Minibinder replacements against a PRC-barrel protein

The target was a PRC-barrel domain-containing protein from the Rhizobium/Agrobacterium group. Its site was a stretch of β-strands and adjoining loops, rich in acidic and aromatic side chains.

Target sequence, possibly one domain of the protein: MEIQKLSENLISEINKCDAGFIVDVGVHKNGDFGDLIDIDFSNGRLMGHIALWSNGYVFYNLFDDTKSENWEIIEETHLDASALENSEIKMDLDILFSKIREYI

Starting binder, 73 residues: GRRRYSKEEVAEILGVSVEELEEFVREVARGPGGFREIARRLQERFPNFDPSNPYFYQAVLYYVFIEAYRARR

Computed backbone of the complex, before any changes:
Amino acid sequence: MEIQKLSENLISEINKCDAGFIVDVGVHKNGDFGDLIDIDFSNGRLMGHIALWSNGYVFYNLFDDTKSENWEIIEETHLDASALENSEIKMDLDILFSKIREYI
Amino acid sequence: GRRRYSKEEVAEILGVSVEELEEFVREVARGPGGFREIARRLQERFPNFDPSNPYFYQAVLYYVFIEAYRARR
Repeated sequence: MEIQKLSENLISEINKCDAGFIVDVGVHKNGDFGDLIDIDFSNGRLMGHIALWSNGYVFYNLFDDTKSENWEIIEETHLDASALENSEIKMDLDILFSKIREYI
Repeated sequence: GRRRYSKEEVAEILGVSVEELEEFVREVARGPGGFREIARRLQERFPNFDPSNPYFYQAVLYYVFIEAYRARR
């Protein structure tokens, strides 16, 4: 899976939300399970994380840092994208961005 | 969400005592930051933490994140 291009597209989509997200990206190369690109984004209330592994795993979650009773992950998914086409991966990630827009 | 790992399971994965893990969580809770900052601190403190392993990432990183944010207040 080409995670660098996918990460660039995802960062662009995060910024298009126009919600004041600060984005912080990490890369972990040469791991036993391949490479990892790690995307944090936050506007001080909503916190999101997308992790992309070159072996095809995609993990993301969304966390709302409001009120004590909302200390839970709003949305969480794990994708094995090794068997998926790029359009199917994009559709699953569109669900994530729909959730982000709902909570902004 | 999905089943989260117990503190005993996370400590076992990291190769440390539960007390060492709880001490680390309290230190993170003073200023947790985001997932990447917590992952960085995990890598500094615990040689067994491997962010390239999705199991380690799920079992350890998100445990520390959630527990630090709960303890923050």

All structures and outcomes were computed; nothing was measured. Every replacement was made in the binder, and each mutant was compared with the best design so far, called the working design.

1. In predicted binding, p.Arg36Tyr, p.Tyr57Phe and p.Arg70Asp were a large step backward from the start. Binder Arg36 had formed a salt bridge with target Asp24, and binder Tyr57 had hydrogen-bonded to target Asp38 and His49. The replacements removed that charge and that hydroxyl, but the mutant could not be placed reliably, leaving the cause unresolved.

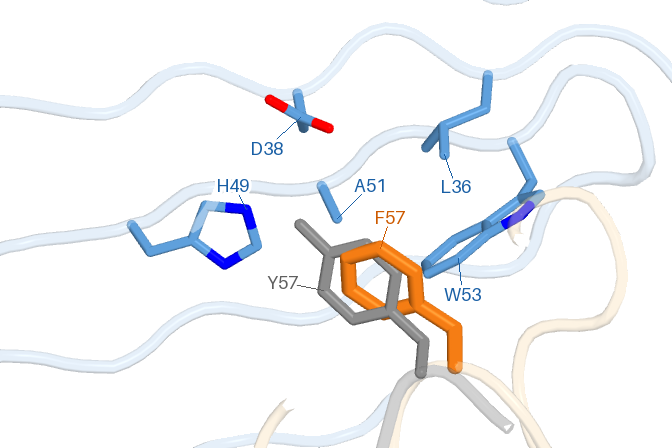
The p.Tyr57Phe replacement (old side chain gray, new orange) is shown with target Asp38, His49 and Trp53 (blue). Dashes in these pictures mark polar contacts in a single prediction; the text counts only contacts that most of the models share.

2. The predicted effect of p.Arg2Val was improved target engagement. In the binder's N-terminal loop, Arg2 had only grazed target Glu76, whereas valine packed against target Glu76, Thr77 and His78. A compact, branched side chain apparently suited this strand better than a flexible, charged one. This mutant became the working design.

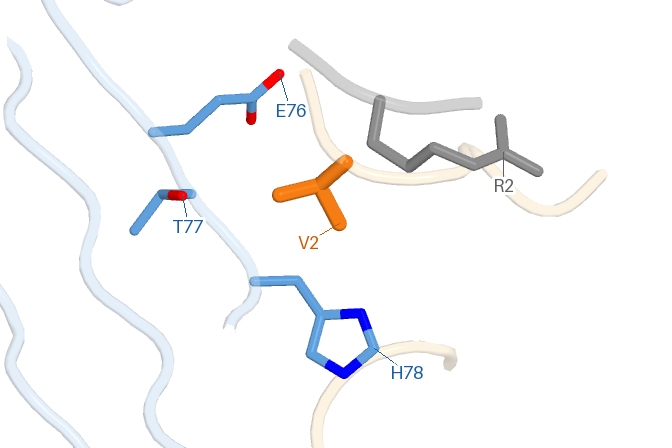
The p.Arg2Val replacement is shown with target Glu76, Thr77 and His78, the old binder overlaid on the new pose.

3. With p.Val28Ala, p.Phe35Gln and p.Arg36Thr, the complex was expected to be more stable. In binder helix 3, Gln35 hydrogen-bonded to target Asn61, where phenylalanine had only packed. Thr36 traded arginine's salt bridges for hydrogen bonds to target Asp38 and Asp40, while binder position 28 made no lasting contact. The new hydrogen bonds may have helped, although no replacement was isolated. All were carried forward.

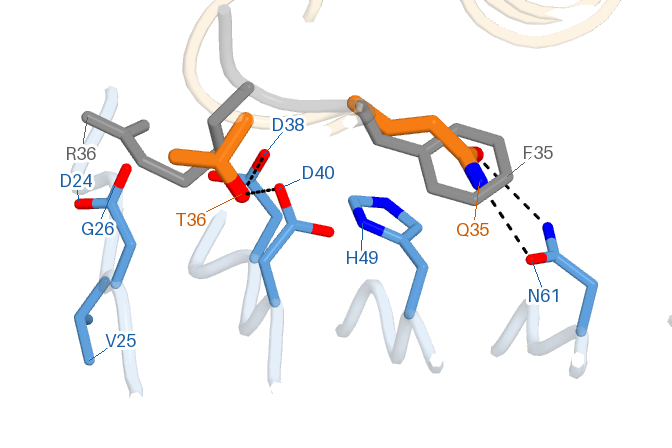
The p.Arg36Thr and p.Phe35Gln replacements are shown with target Asp24, Asp38, Asp40, His49 and Asn61.

4. The modelled interaction was essentially unaffected by p.Ser52Thr. This binder loop residue lost its hydrogen bonds to the backbone of target Asp32 and Phe33 but gained packing against target His28 and Gly34, perhaps an even trade. Serine stayed.

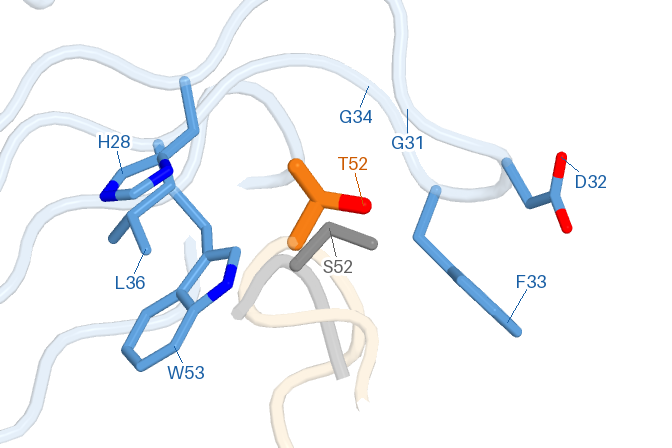
The p.Ser52Thr replacement is shown with target His28, Asp32, Phe33 and Gly34.

5. In terms of predicted binding, p.Tyr57Leu was a large setback. From binder helix 4, tyrosine had packed against target Leu36, His49, Ala51 and Trp53 and hydrogen-bonded to target Asp38 and His49. Leucine kept only the tryptophan contact. This lone replacement suggested that the site needed the ring's reach, its hydroxyl or both.

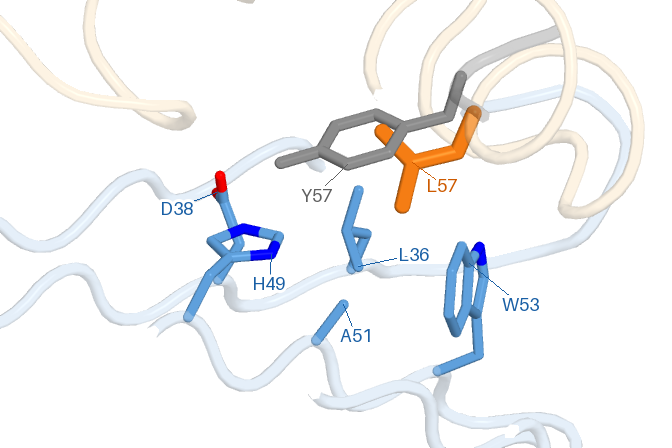
The p.Tyr57Leu replacement is shown with target Leu36, Asp38, His49, Ala51 and Trp53.

6. Computed engagement improved with p.Gln58Asn, p.Leu61Val and p.Tyr69Leu, all in helix 4. In the working design, Gln58 and Tyr69 had scarcely met the target. Asn58 now lay against target Phe59 and hydrogen-bonded to target His78, while Leu69 settled against the hydrophobic target residues Met47, Phe63 and Trp71. Binder position 61 had no stable contact either way. A closer fit at positions 58 and 69 plausibly contributed, and the whole set was kept.

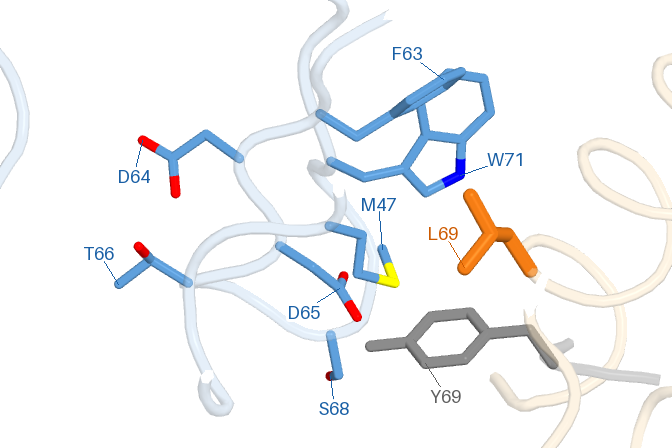
The p.Tyr69Leu replacement is shown with target Met47, Phe63, Asp65 and Trp71.

7. Once the binder acquired p.Glu37Ile, p.Ala39Gly and p.Ile66His, the complex was predicted to be less stable. Ile37 removed a like charge near target Asp24, but His66 put a polar ring against target Phe63 and Ile73, losing isoleucine's contact with target Trp71. Glycine may also have loosened helix 3. Either cost could have outweighed the reduced repulsion.

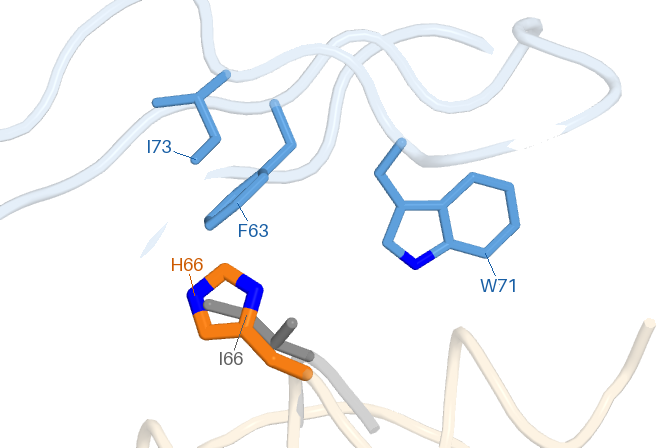
The p.Ile66His replacement is shown with target Phe63, Trp71 and Ile73.

8. The predicted interaction changed little with p.Glu37Asp, p.Asn58Asp and p.Arg70Met. Binder Asp37 still held a negative charge near target Asp24, Asp58 preserved the hydrogen bond to target His78, and Met70 leaned on target Trp71. Binder Tyr62 lost some packing, possibly offsetting that gain. None was kept.

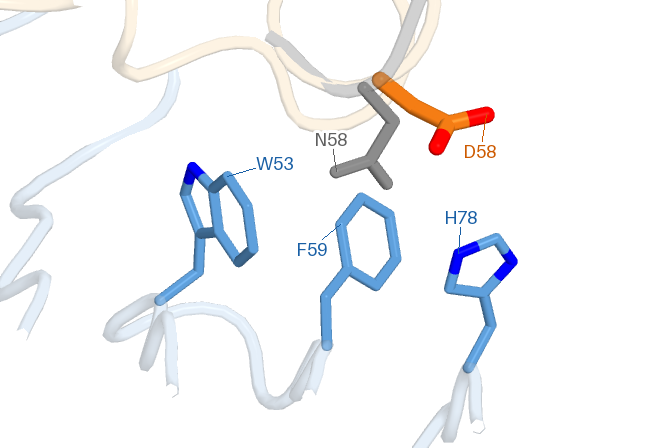
The p.Asn58Asp replacement is shown with target Trp53, Phe59 and His78.

9. For predicted binding, p.Arg4Trp, p.Gln35Tyr and p.Pro51Met were a major step backward. Binder Arg4 had paired with target Glu76, Gln35 had hydrogen-bonded to target Asn61, and Pro51 had rested on target His28. Added bulk or a looser loop might have disrupted these contacts, but no trustworthy pose emerged to show it.

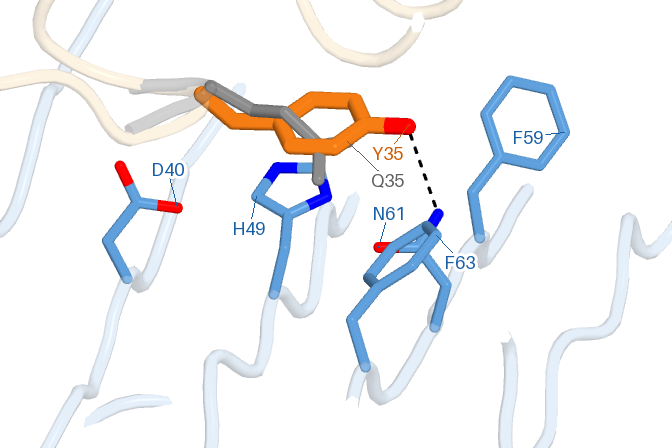
The p.Gln35Tyr replacement is shown with target Asp40, His49 and Asn61.

10. Modelled engagement with p.Gly1Ser, p.Gln43Ala and p.Ile66Val was comparable to that of the working design, which stood. Ser1 made no persistent contact, Ala43 gave up a hydrogen bond to target His28, and Val66 reached target Trp71 but no longer target Phe63. These losses seemed minor, or were balanced by a new hydrogen bond from binder Arg40 to the backbone of target Val25.

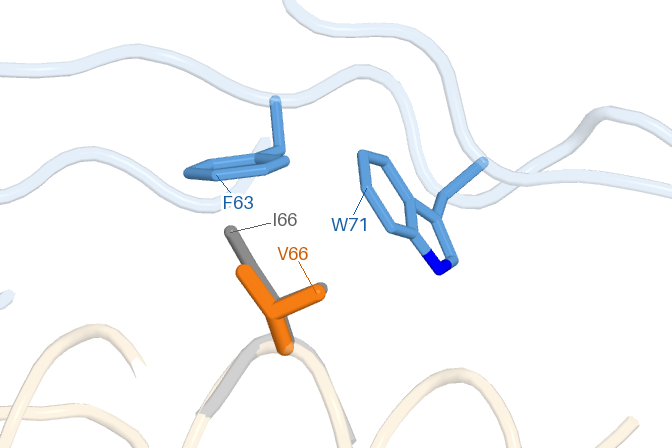
The p.Ile66Val replacement is shown with target Phe63 and Trp71.

11. With p.Leu69Met, the complex was expected to be about as stable as before. Methionine covered target Met47, Phe63 and Trp71 as leucine had, suggesting that this patch accepted either medium-sized hydrophobic side chain. Leucine stayed.

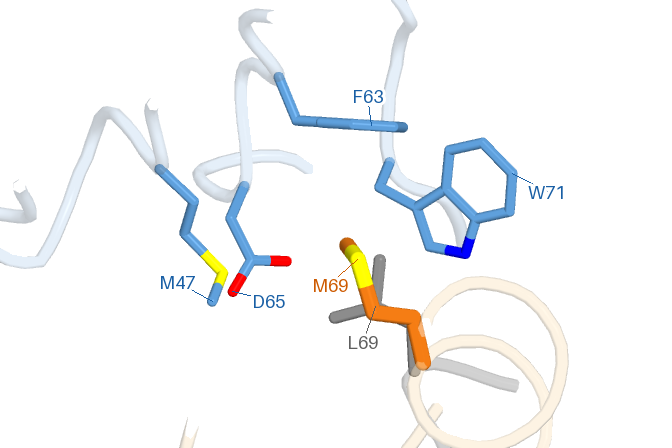
The p.Leu69Met replacement is shown with target Met47, Phe63 and Trp71.

12. The computed interaction was largely unaffected by p.Tyr62Phe. The helix 4 ring still lay against target Phe59 and Phe63, but lost its contact with target Asn61 and its hydrogen bond to target Glu76. The hydroxyl therefore appeared dispensable, though tyrosine was retained.

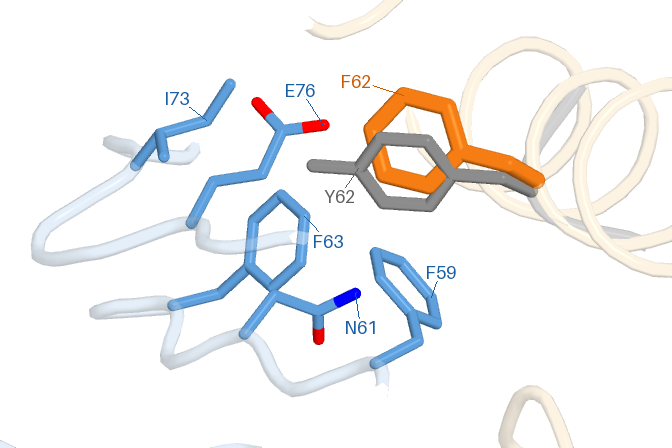
The p.Tyr62Phe replacement is shown with target Phe59, Asn61, Phe63 and Glu76.

13. In modelled binding, p.Asn53Lys, p.Pro54Leu and p.Arg73Lys were a step backward. Binder position 53 shifted from target Phe33 to target Asp32, Leu54 picked up contacts with both, and Lys73 kept the salt bridge to target Asp65. The contacts did not clearly explain the loss; proline's rigidity at the start of helix 4 may have mattered.

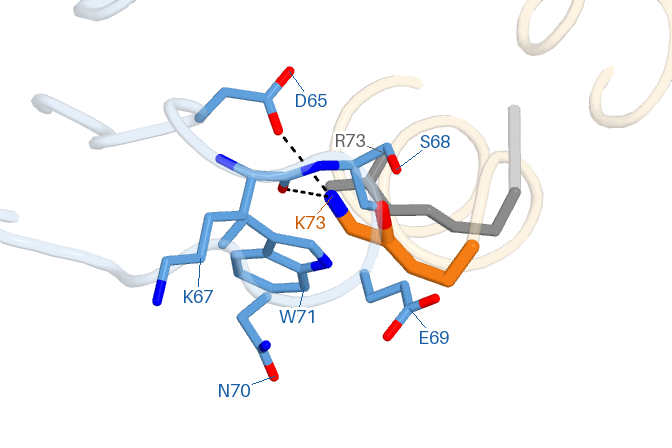
The p.Arg73Lys replacement is shown with target Asp65, Lys67, Ser68 and Glu69.

14. Retried on the current working design, p.Ser52Thr left predicted engagement comparable. Threonine again exchanged hydrogen bonds to the target loop's backbone for packing, this time also against target Asp35. The trade again seemed even, and serine remained.

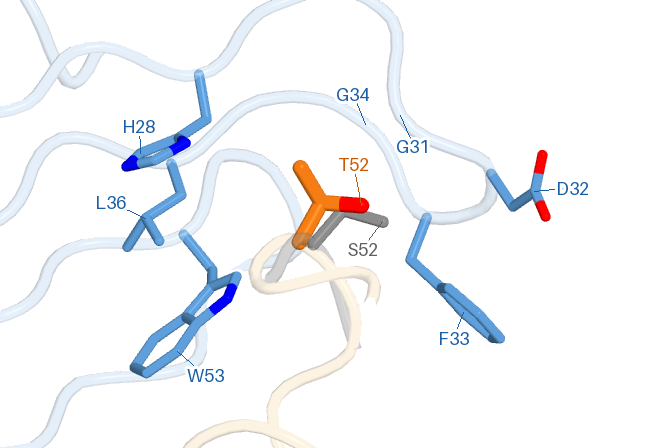
The p.Ser52Thr replacement is shown with target His28, Gly31, Gly34 and Trp53.

15. Given p.Thr36Lys, p.Ser52Trp and p.Tyr55Met, the complex was predicted to be far less stable. Lys36 lost threonine's side-chain hydrogen bonds to target Asp40 and formed a salt bridge with target Asp24, while binder Arg40 lost its own. Trp52 bonded to the backbone of target His28 instead of target Asp32 and Phe33. Binder position 55 remained off the interface. Losing the small hydroxyl residues was a plausible cause, though not an isolated one.

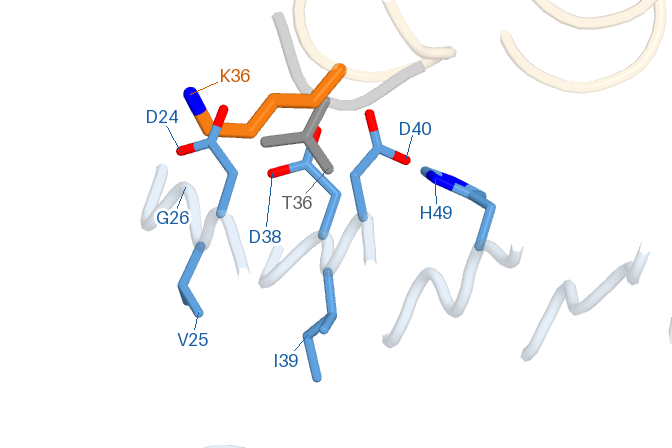
The p.Thr36Lys replacement is shown with target Asp24, Asp38 and Asp40.

16. The predicted interaction suffered with p.Ser52His, p.Pro54Met and p.Phe65Met. His52 left the target loop around Gly31 for target His28, and Met54 kept proline's packing partners. In helix 4, Met65 still touched target Met47 but lost target Phe63. Lost loop bonds, backbone rigidity or aromatic packing could each have contributed.

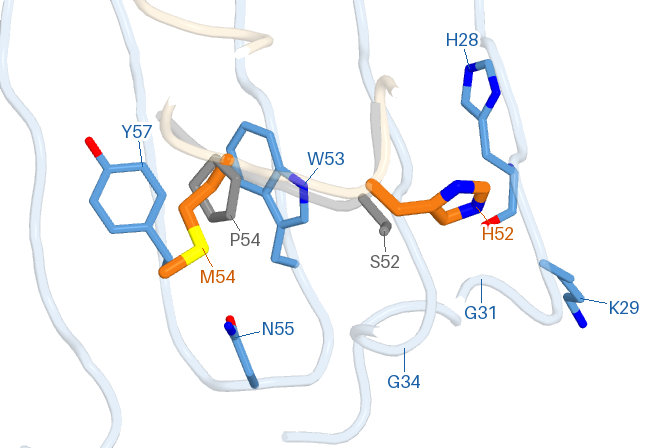
The p.Ser52His and p.Pro54Met replacements are shown with target His28, Gly31, Trp53 and Tyr57.

17. In terms of predicted binding, p.Val2Arg, p.Gln35Lys and p.Thr36Ala were a large loss. They removed the valine that had packed along the target's Glu76 to His78 strand, and the side chains that had hydrogen-bonded to target Asn61 and Asp40. Without a dependable model of this complex, the loss could not be apportioned.

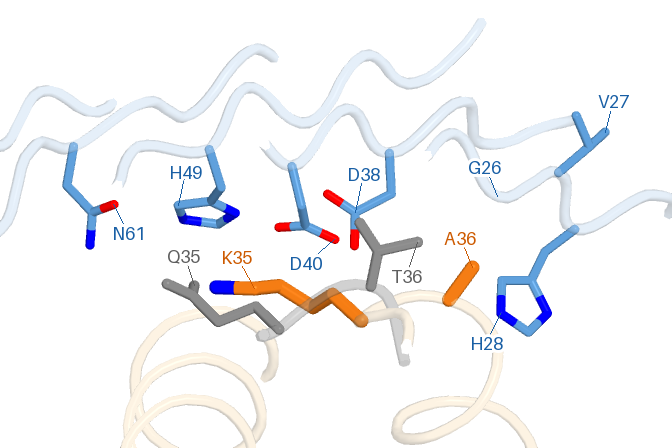
The p.Thr36Ala and p.Gln35Lys replacements are shown with target Asp38, Asp40, His49 and Asn61.

The best design overall was mutant 6, which had a confidently modelled interface and was predicted to bind far better than the start. It carried p.Arg2Val, p.Val28Ala, p.Phe35Gln, p.Arg36Thr, p.Gln58Asn, p.Leu61Val and p.Tyr69Leu.

Final sequence: GVRRYSKEEVAEILGVSVEELEEFVREAARGPGGQTEIARRLQERFPNFDPSNPYFYNAVVYYVFIEALRARR

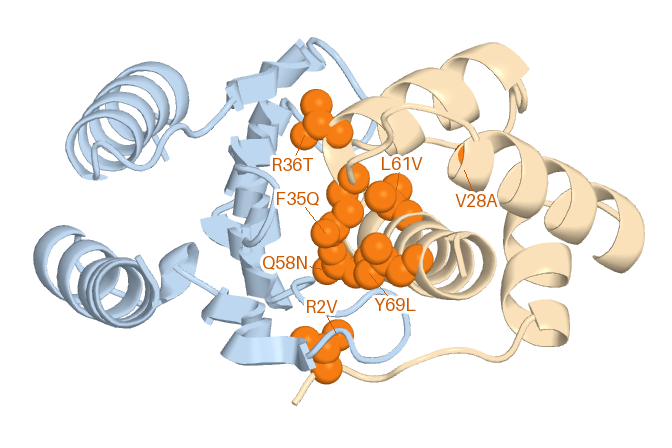
The final complex is shown with the target pale blue, the binder pale orange and side chains that differ from the start as orange spheres.

The predictions favored a binder that met the target's polar strand residues with neutral hydrogen-bonding groups and covered its aromatic patches with hydrophobic ones. The clearest evidence, from lone replacements, supported binder Tyr57 facing target Asp38 and His49, and binder Val2 along the strand bearing target His78. Grouped replacements supported binder Gln35, Thr36 and Asn58, opposite target Asn61, Asp40 and His78 respectively.

Along helix 4, the models favored an aromatic ring at 62, phenylalanine at 65, isoleucine or valine at 66, and leucine or methionine at 69, together covering the patch around target Phe63. Serine or threonine suited binder position 52, with proline at 54. They disfavored leucine at 57 and arginine at 2. Less certainly, because these came in groups, they argued against tyrosine or lysine at 35 or 36, alanine at 36, large rings at 52, glycine within helix 3 and histidine at 66.